Student: The target is the YlxR domain-containing protein from Agrococcus.

Target sequence: MNPDPLVEERAPQAHASRDQCKPGVSPVMLNSIRTCLGCRARVEPSHLVRIAAQDGQAVVDLDRRLPGRGAWVHPTQRCAERALRAIPRALRQRHLDTSPIARWAQDGLV

Starting minibinder sequence: QRRREFYRRVYQRAERLAREDPLLDAESVADQAENELMEAEENSEFHEELWEFLESPESDRMYRRLVRWLRRRLRRLRRAAQ

Co-folded model of the target and the binder:
Amino acid sequence: MNPDPLVEERAPQAHASRDQCKPGVSPVMLNSIRTCLGCRARVEPSHLVRIAAQDGQAVVDLDRRLPGRGAWVHPTQRCAERALRAIPRALRQRHLDTSPIARWAQDGLV
Amino acid sequence: QRRREFYRRVYQRAERLAREDPLLDAESVADQAENELMEAEENSEFHEELWEFLESPESDRMYRRLVRWLRRRLRRLRRAAQ
Repeated sequence: MNPDPLVEERAPQAHASRDQCKPGVSPVMLNSIRTCLGCRARVEPSHLVRIAAQDGQAVVDLDRRLPGRGAWVHPTQRCAERALRAIPRALRQRHLDTSPIARWAQDGLV
Repeated sequence: QRRREFYRRVYQRAERLAREDPLLDAESVADQAENELMEAEENSEFHEELWEFLESPESDRMYRRLVRWLRRRLRRLRRAAQ
């Protein structure tokens, strides 16, 4: 199984060993802080959902396997809605259709 | 050369962000810096050329170079803060 080109060639969770804890420094916080595109909070990717571009549409990339640039957003209605305008810029596709994210925010989030 | 000047400003902003929070991931710093510079140009005559650049392979090469530079910079900043 060839992993996707996320940070490593494997699914990101395949390398998330809980044994990475070191005294004095959290390895997750040192190596993996992302900014939510909706609220700008700086948090671990485990608190966020990856948004990627596929066939001209912004889609939720739950498995973090889609190639290309990713945008990161809290899975809340507020953050997903606030991110809608910035997603095309973040993914460098001016005319990206963000309606799948808008529906996700309205139908699946609080 | 407007593209080079845009990306030079992206580097400057990225370095400032890295100094403010060295625990950020390099890609997050790069993405935030680019997005902020794009927002600053949203209503300018320049935005059409910037969009053409951002959709080009050249911008991907410049982005990867920026991320590599940021990884080294952030590592040094983190060690200096210890």

Tutor: The structures and the changes in binding all come from computation, not measurement.

Student: Before I put leucine 54 to threonine on the order sheet, does it hurt binding?

Tutor: No, it is predicted to be essentially neutral. In the binder's third helix, either side chain rests against target Arg92, while binder Asn35 moves its hydrogen bond from target Arg89 to Arg92. The starting design remains our reference, the best so far.

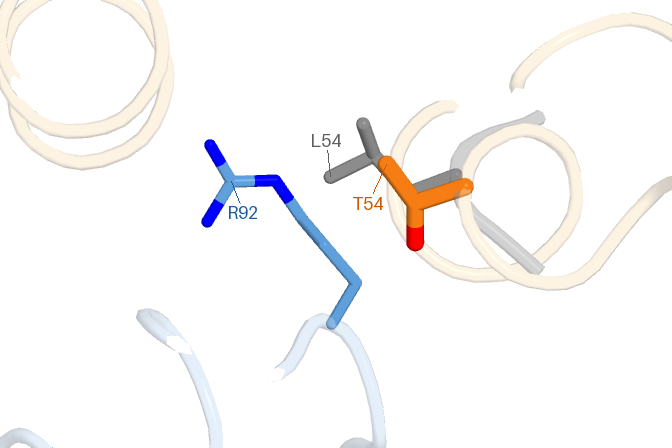
Leucine 54 to threonine beside target Arg92, with the old side chain gray, the new one orange and target residues blue. Dashes in these pictures mark polar contacts in a single prediction; the discussion ignores those that don't recur across predictions.

Student: Does tyrosine 7 to glutamate, with glutamate 55 to asparagine, weaken binding?

Tutor: Yes, predicted binding falls, so both are dropped. Binder Tyr7, in the first helix, only grazes target Arg92, and Glu55, in the third, hydrogen-bonds to the backbone of target Arg94. This candidate cannot be placed reliably on the target, so its contacts are unknown, and neither substitution can be blamed alone.

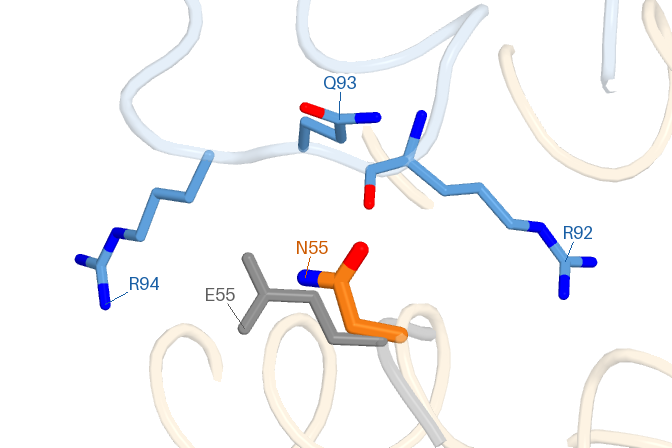
Glutamate 55 to asparagine, overlaid on the reference pose near target Arg92, Gln93 and Arg94.

Student: Does glutamine 32 to aspartate make the association less stable?

Tutor: No, the modelled association becomes far more stable. Gln32, in the binder's second helix, only brushes target Thr35 and Arg42, whereas aspartate hydrogen-bonds to Thr35. A short, negative acceptor probably suits that threonine and its arginine-rich surroundings. The binder shifts, giving up its Asp21 contacts with target Arg42 and its Asn35 bond to target Arg89. This candidate becomes the reference.

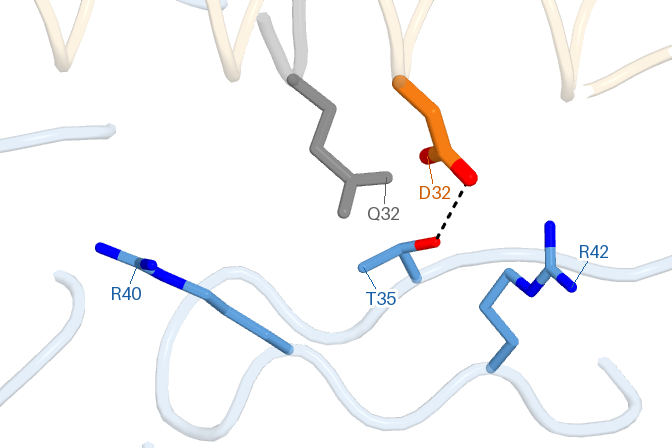
Glutamine 32 to aspartate, with target Thr35, Arg40 and Arg42.

Student: True or false: leucine 23 to glutamate would cost some binding.

Tutor: False; predicted binding is retained. This binder loop residue skims target Met29, Leu30 and Asn31, and glutamate skims only Asn31 in a shifted pose. Neither side chain seems to contribute much, and the reference stays.

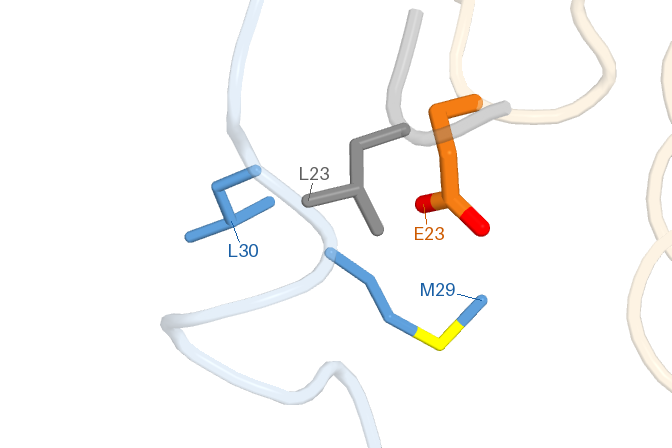
Leucine 23 to glutamate, with target Met29 and Leu30.

Student: Would leucine 24 to tryptophan make a stronger or a weaker candidate?

Tutor: Neither; it is computed to be equivalent. Leu24, in the same binder loop, lies against target Ile33. Tryptophan keeps that contact, hydrogen-bonds to the Ile33 backbone and reaches target Arg42. Further contacts appear elsewhere, so the contacts don't explain the lack of gain. Leucine stays.

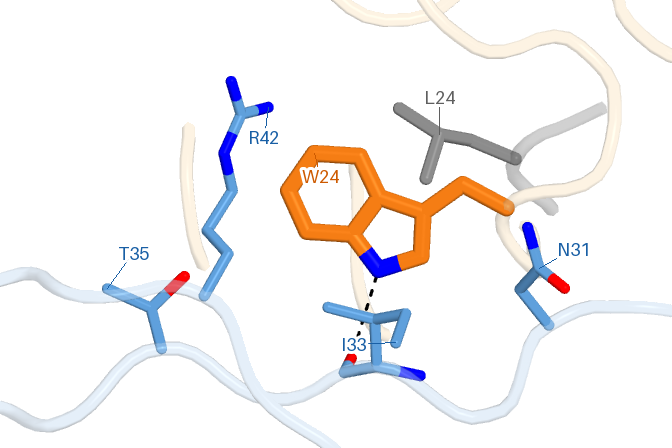
Leucine 24 to tryptophan, with target Asn31, Ile33, Thr35 and Arg42.

Student: Before I order tryptophan 51 to tyrosine, does it hurt binding?

Tutor: Yes, predicted binding suffers badly. From the binder's third helix, Trp51 spreads across target Pro88, Arg89, Arg92, Gln93 and Arg94, while tyrosine holds only Arg89 and Arg94. Aromatic faces pair well with arginine, but a single ring apparently covers too little of this patch. Tryptophan stays.

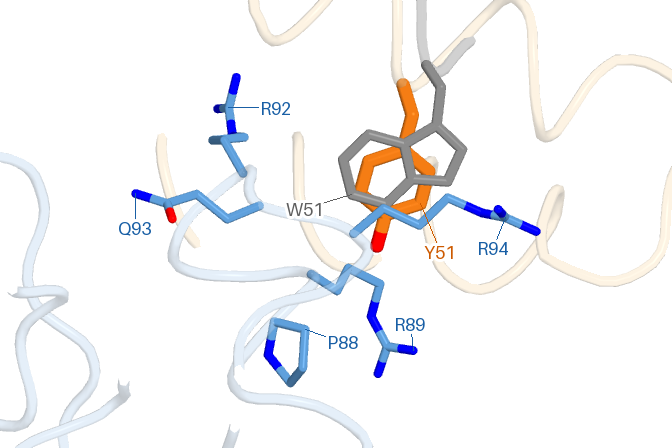
Tryptophan 51 to tyrosine, with target Pro88, Arg89, Arg92, Gln93 and Arg94.

Student: Does arginine 4 to glutamate weaken binding?

Tutor: No, modelled binding looks unaffected. The pose shifts, but neither residue at this site in the binder's first helix keeps contact with the target, which may be why reversing the charge is tolerated. The reference is unchanged.

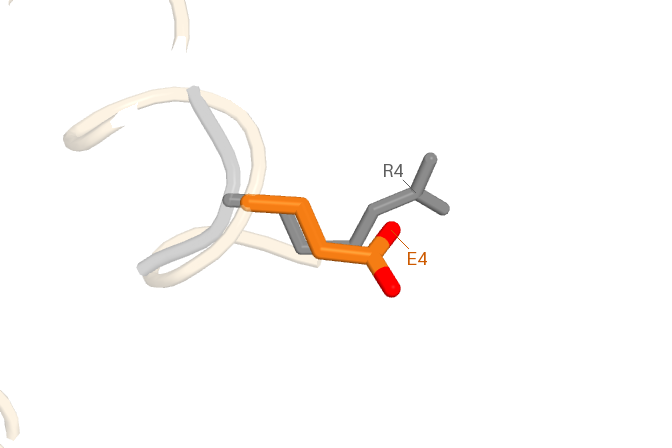
Arginine 4 to glutamate, with no target residue close enough to draw.

Student: Does leucine 54 to glutamate make the association less stable?

Tutor: Yes, it is predicted to be far less stable, so leucine stays. Glutamate still lies against target Arg92 but forms no salt bridge with it. The binder moves, gaining loop contacts and losing the bridge from its Glu42 to target Arg89. Since threonine is tolerated, the trouble may be placing a charge at a packing site.

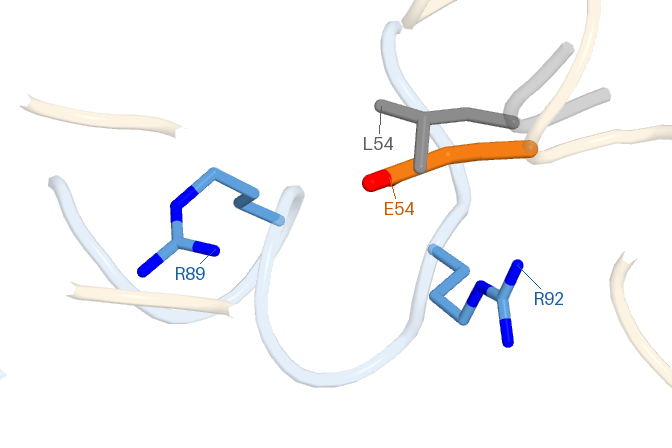
Leucine 54 to glutamate, with target Arg89 and Arg92.

Student: True or false: arginine 71 to proline would cost some binding.

Tutor: True, predicted binding drops, and the substitution is discarded. Neither residue has a lasting target contact. Proline lacks the backbone NH that a helix uses for hydrogen bonding, so it may distort the binder's fourth helix and cause the accompanying shift in pose.

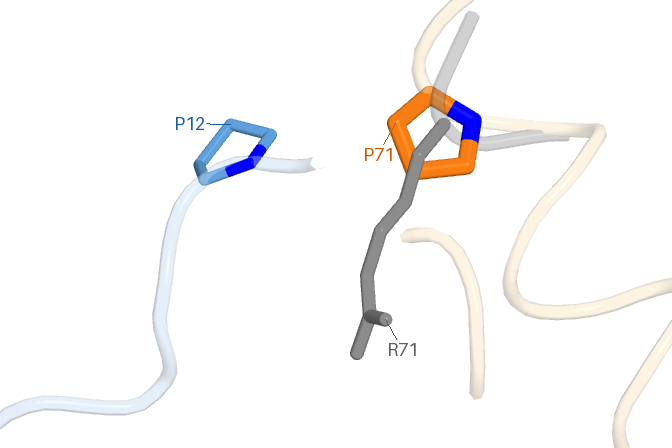
Arginine 71 to proline, with target Pro12.

Student: Would aspartate 32 to alanine make a stronger or a weaker candidate?

Tutor: Far weaker, by prediction. Alanine cannot make the hydrogen bond to target Thr35, and as the binder shifts, its Ser28 loses a bond to the backbone of target Ile33. New contacts elsewhere don't compensate. With both glutamine and alanine faring much worse, aspartate's bond looks important, and we keep it.

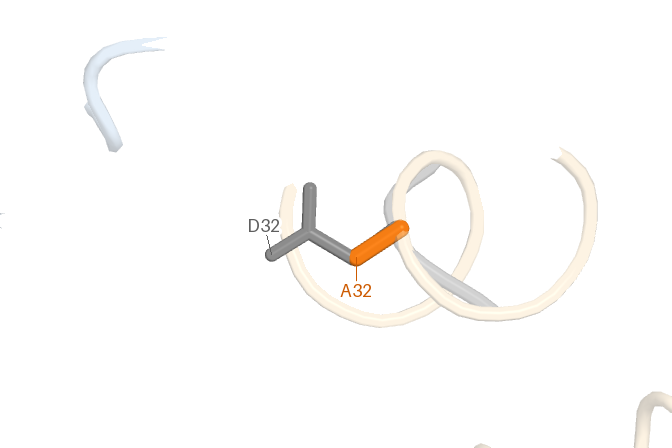
Aspartate 32 to alanine, with no target residue near enough to show.

Student: Before I order leucine 17 to glutamine with tryptophan 51 to histidine, do they hurt binding?

Tutor: Yes, computed binding suffers greatly, and neither is kept. Position 17, in the binder's first helix, loses a faint contact with target Arg42. His51 retains only Arg94 from tryptophan's target patch, and binder Glu42 loses its bridges to target Arg85 and Arg89. The tyrosine result makes the smaller ring a suspect, though this pair doesn't isolate it.

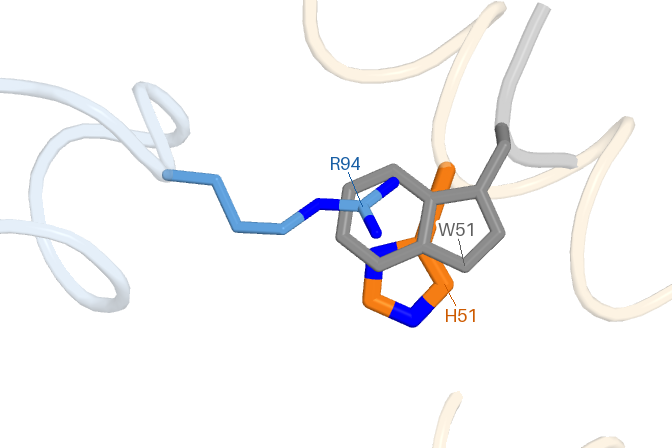
Tryptophan 51 to histidine, with target Arg94.

Student: Does glutamate 34 to phenylalanine weaken binding?

Tutor: Yes, it is expected to. Glu34, in the binder's second helix, forms salt bridges with target Arg69 and Arg92. Phenylalanine only leans on Arg92, and in the shifted pose the backbone of binder Ser59 loses its bond to that arginine. Packing seems a poor exchange for charge pairing here, so glutamate stays.

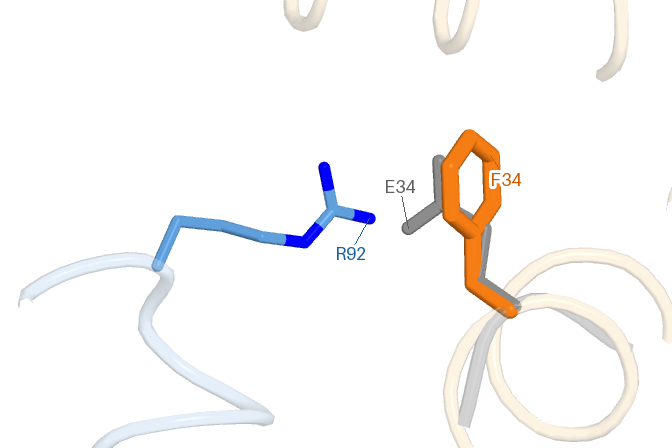
Glutamate 34 to phenylalanine, with target Arg92.

Student: Does glutamate 39 to asparagine make the association less stable?

Tutor: Yes, far less stable in the prediction, so the reference stands. Glu39, in the binder's second helix, pairs with target Arg40. Asparagine is shorter and uncharged, so losing that salt bridge is a plausible cause, but this candidate's placement is too uncertain to confirm it.

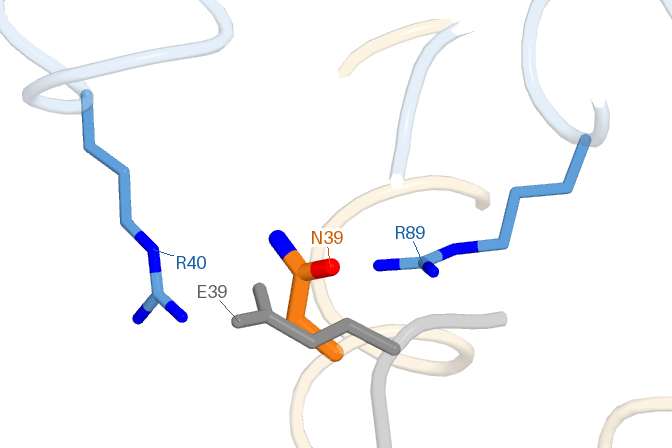
Glutamate 39 to asparagine, overlaid on the reference pose near target Arg40 and Arg89.

Student: True or false: leucine 24 to methionine with leucine 54 to methionine would cost some binding.

Tutor: False; the pair is predicted to gain binding. Met24 keeps target Ile33 and adds Arg42, while Met54 stays against target Arg92. The binder resettles: its Asp21 bridges to target Arg42, and its Asp25 gains a backbone bond with target Ile33 and packing against Arg34. Some contacts go, including binder Ser28's bond to target Ile33.

Flexible, nonpolar side chains may fit these sites better, but neither substitution earns the credit alone, and tryptophan at 24 also reaches Arg42 without benefit. Both methionines enter the reference.

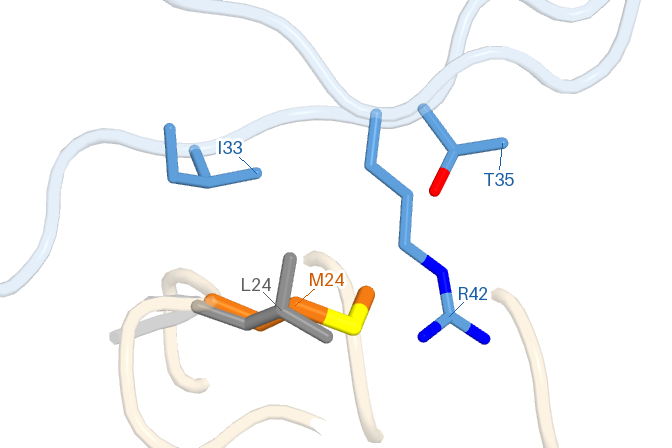
Leucine 24 to methionine, with target Ile33, Thr35 and Arg42.

Student: Would arginine 65 to phenylalanine make a stronger or a weaker candidate?

Tutor: Neither; it is modelled as equivalent. Arg65, in the binder's fourth helix, just grazes target Val7, and phenylalanine finds no consistent partner. There seems little to lose here, and the reference holds.

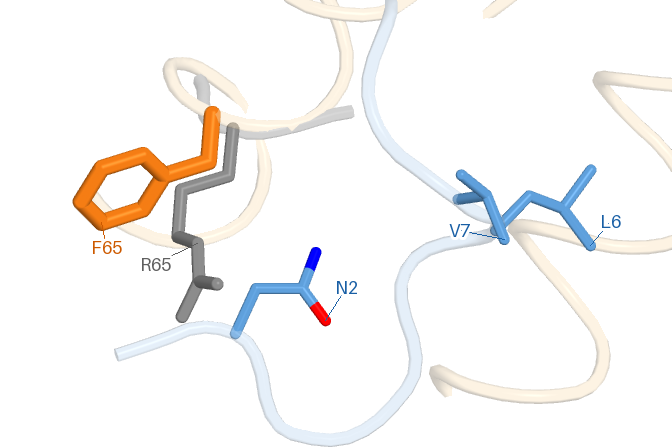
Arginine 65 to phenylalanine, with target Asn2, Leu6 and Val7.

Student: Before glutamate 5 to glutamine goes on the order sheet, does it hurt binding?

Tutor: No, the prediction is essentially neutral. Neither residue engages the target from the binder's first helix. Binder Trp69 loses its packing against target Leu6, apparently at little cost. We keep the same reference.

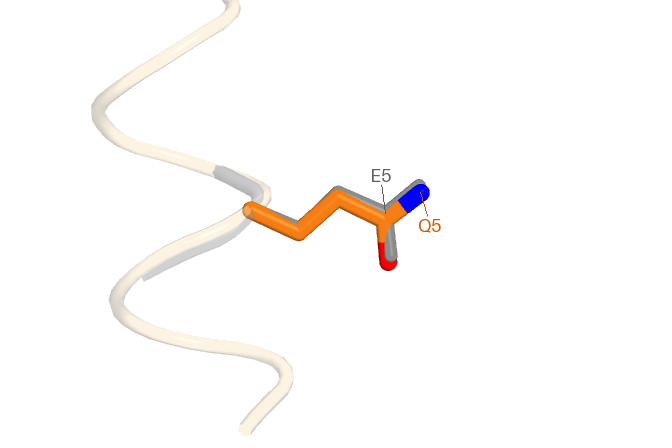
Glutamate 5 to glutamine, with no target residue within drawing range.

Student: Does asparagine 35 to aspartate weaken binding?

Tutor: No, predicted binding looks unaffected. In the binder's second helix, a hydrogen bond to target Arg92 becomes a salt bridge, and the backbone of binder Asp31 gains a bond to that arginine as the pose shifts. The cost of stripping water from another charge may offset these gains. Asparagine stays.

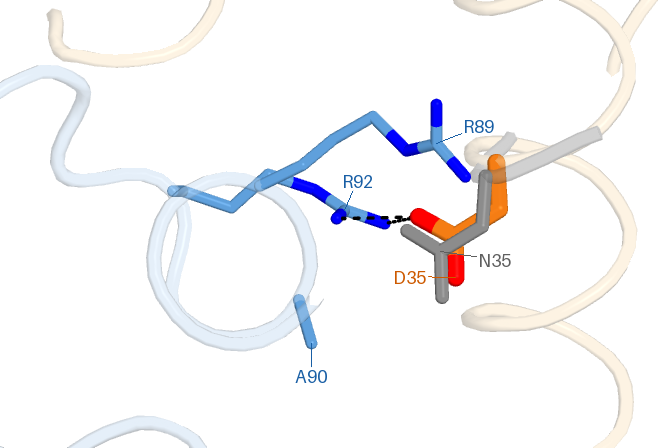
Asparagine 35 to aspartate, with target Arg89, Ala90 and Arg92.

Student: Does serine 28 to glutamine make the association less stable?

Tutor: No, the computed association becomes more stable. In the reference, Ser28 of the binder's second helix only skims target Ile33, Arg34 and Thr35. Glutamine settles against Arg34 and Thr35 and hydrogen-bonds to the Thr35 backbone, probably because its length spans a gap that serine cannot. Although binder Trp69 leaves target Leu6, this candidate becomes the reference.

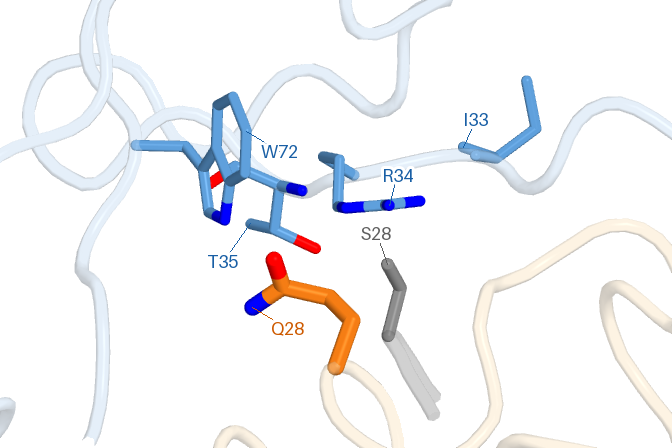
Serine 28 to glutamine, with target Ile33, Arg34, Thr35 and Trp72.

Student: True or false: aspartate 25 to glycine with arginine 72 to alanine would cost some binding.

Tutor: True, some predicted binding is lost, and neither is kept. From the binder's loop, Asp25 rests on target Ser32 and Arg34, forms a salt bridge with Arg34 and pairs backbones with Ile33. Glycine merely brushes Ser32 and Ile33 in a shifted pose. Binder position 72, in the fourth helix, has no lasting target contact either way, so the loop substitution is the likelier cause, though it isn't isolated.

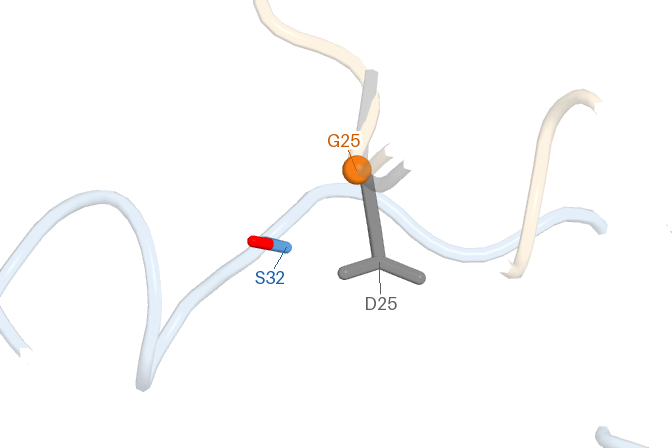
Aspartate 25 to glycine, with target Ser32.

Student: Which candidate is best overall?

Tutor: The one combining glutamine 32 to aspartate, leucine 24 to methionine, leucine 54 to methionine and serine 28 to glutamine. It is predicted to bind far better than the start, and its interface is modelled with confidence.

Its sequence is: QRRREFYRRVYQRAERLAREDPLMDAEQVADDAENELMEAEENSEFHEELWEFMESPESDRMYRRLVRWLRRRLRRLRRAAQ

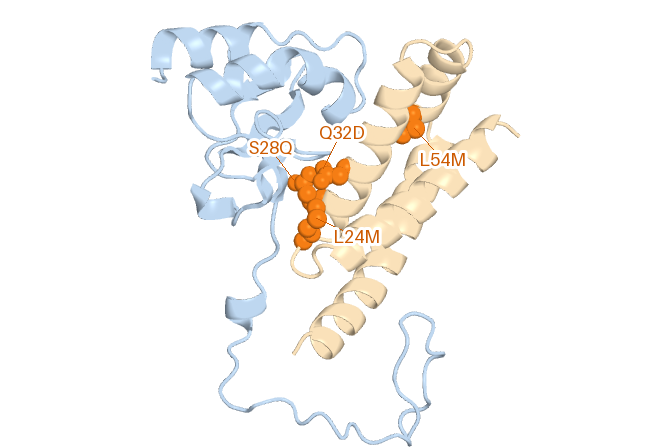
The final complex, with the target pale blue, the binder pale orange and side chains that differ from the start as orange spheres.

Student: What does this target want from a binder?

Tutor: The predictions favor a grip on two arginine-rich patches. Around target Ile33, Arg34 and Thr35, they favor backbone pairing from binder positions 23 and 25, with Asp25 bridging to Arg34, a longer polar side chain at 28 and a short acid at 32. Methionine at binder position 24 supplies nonpolar packing and is favored together with methionine at 54.

Around target Arg89 to Arg94, they favor tryptophan's broad ring at binder position 51 and an uncharged side chain at 54. They also favor keeping binder Glu34, which pairs with target Arg69 and Arg92, and binder Glu39, whose partner in the final design is target Arg89.

They disfavor shrinking the ring at 51, removing the paired acids, placing glutamate at 54 or putting proline at 71 in the fourth helix. Extra negative charge at 4, 23 or 35 brings no predicted gain, so even against this many arginines, an acid seems to help only where it is well placed.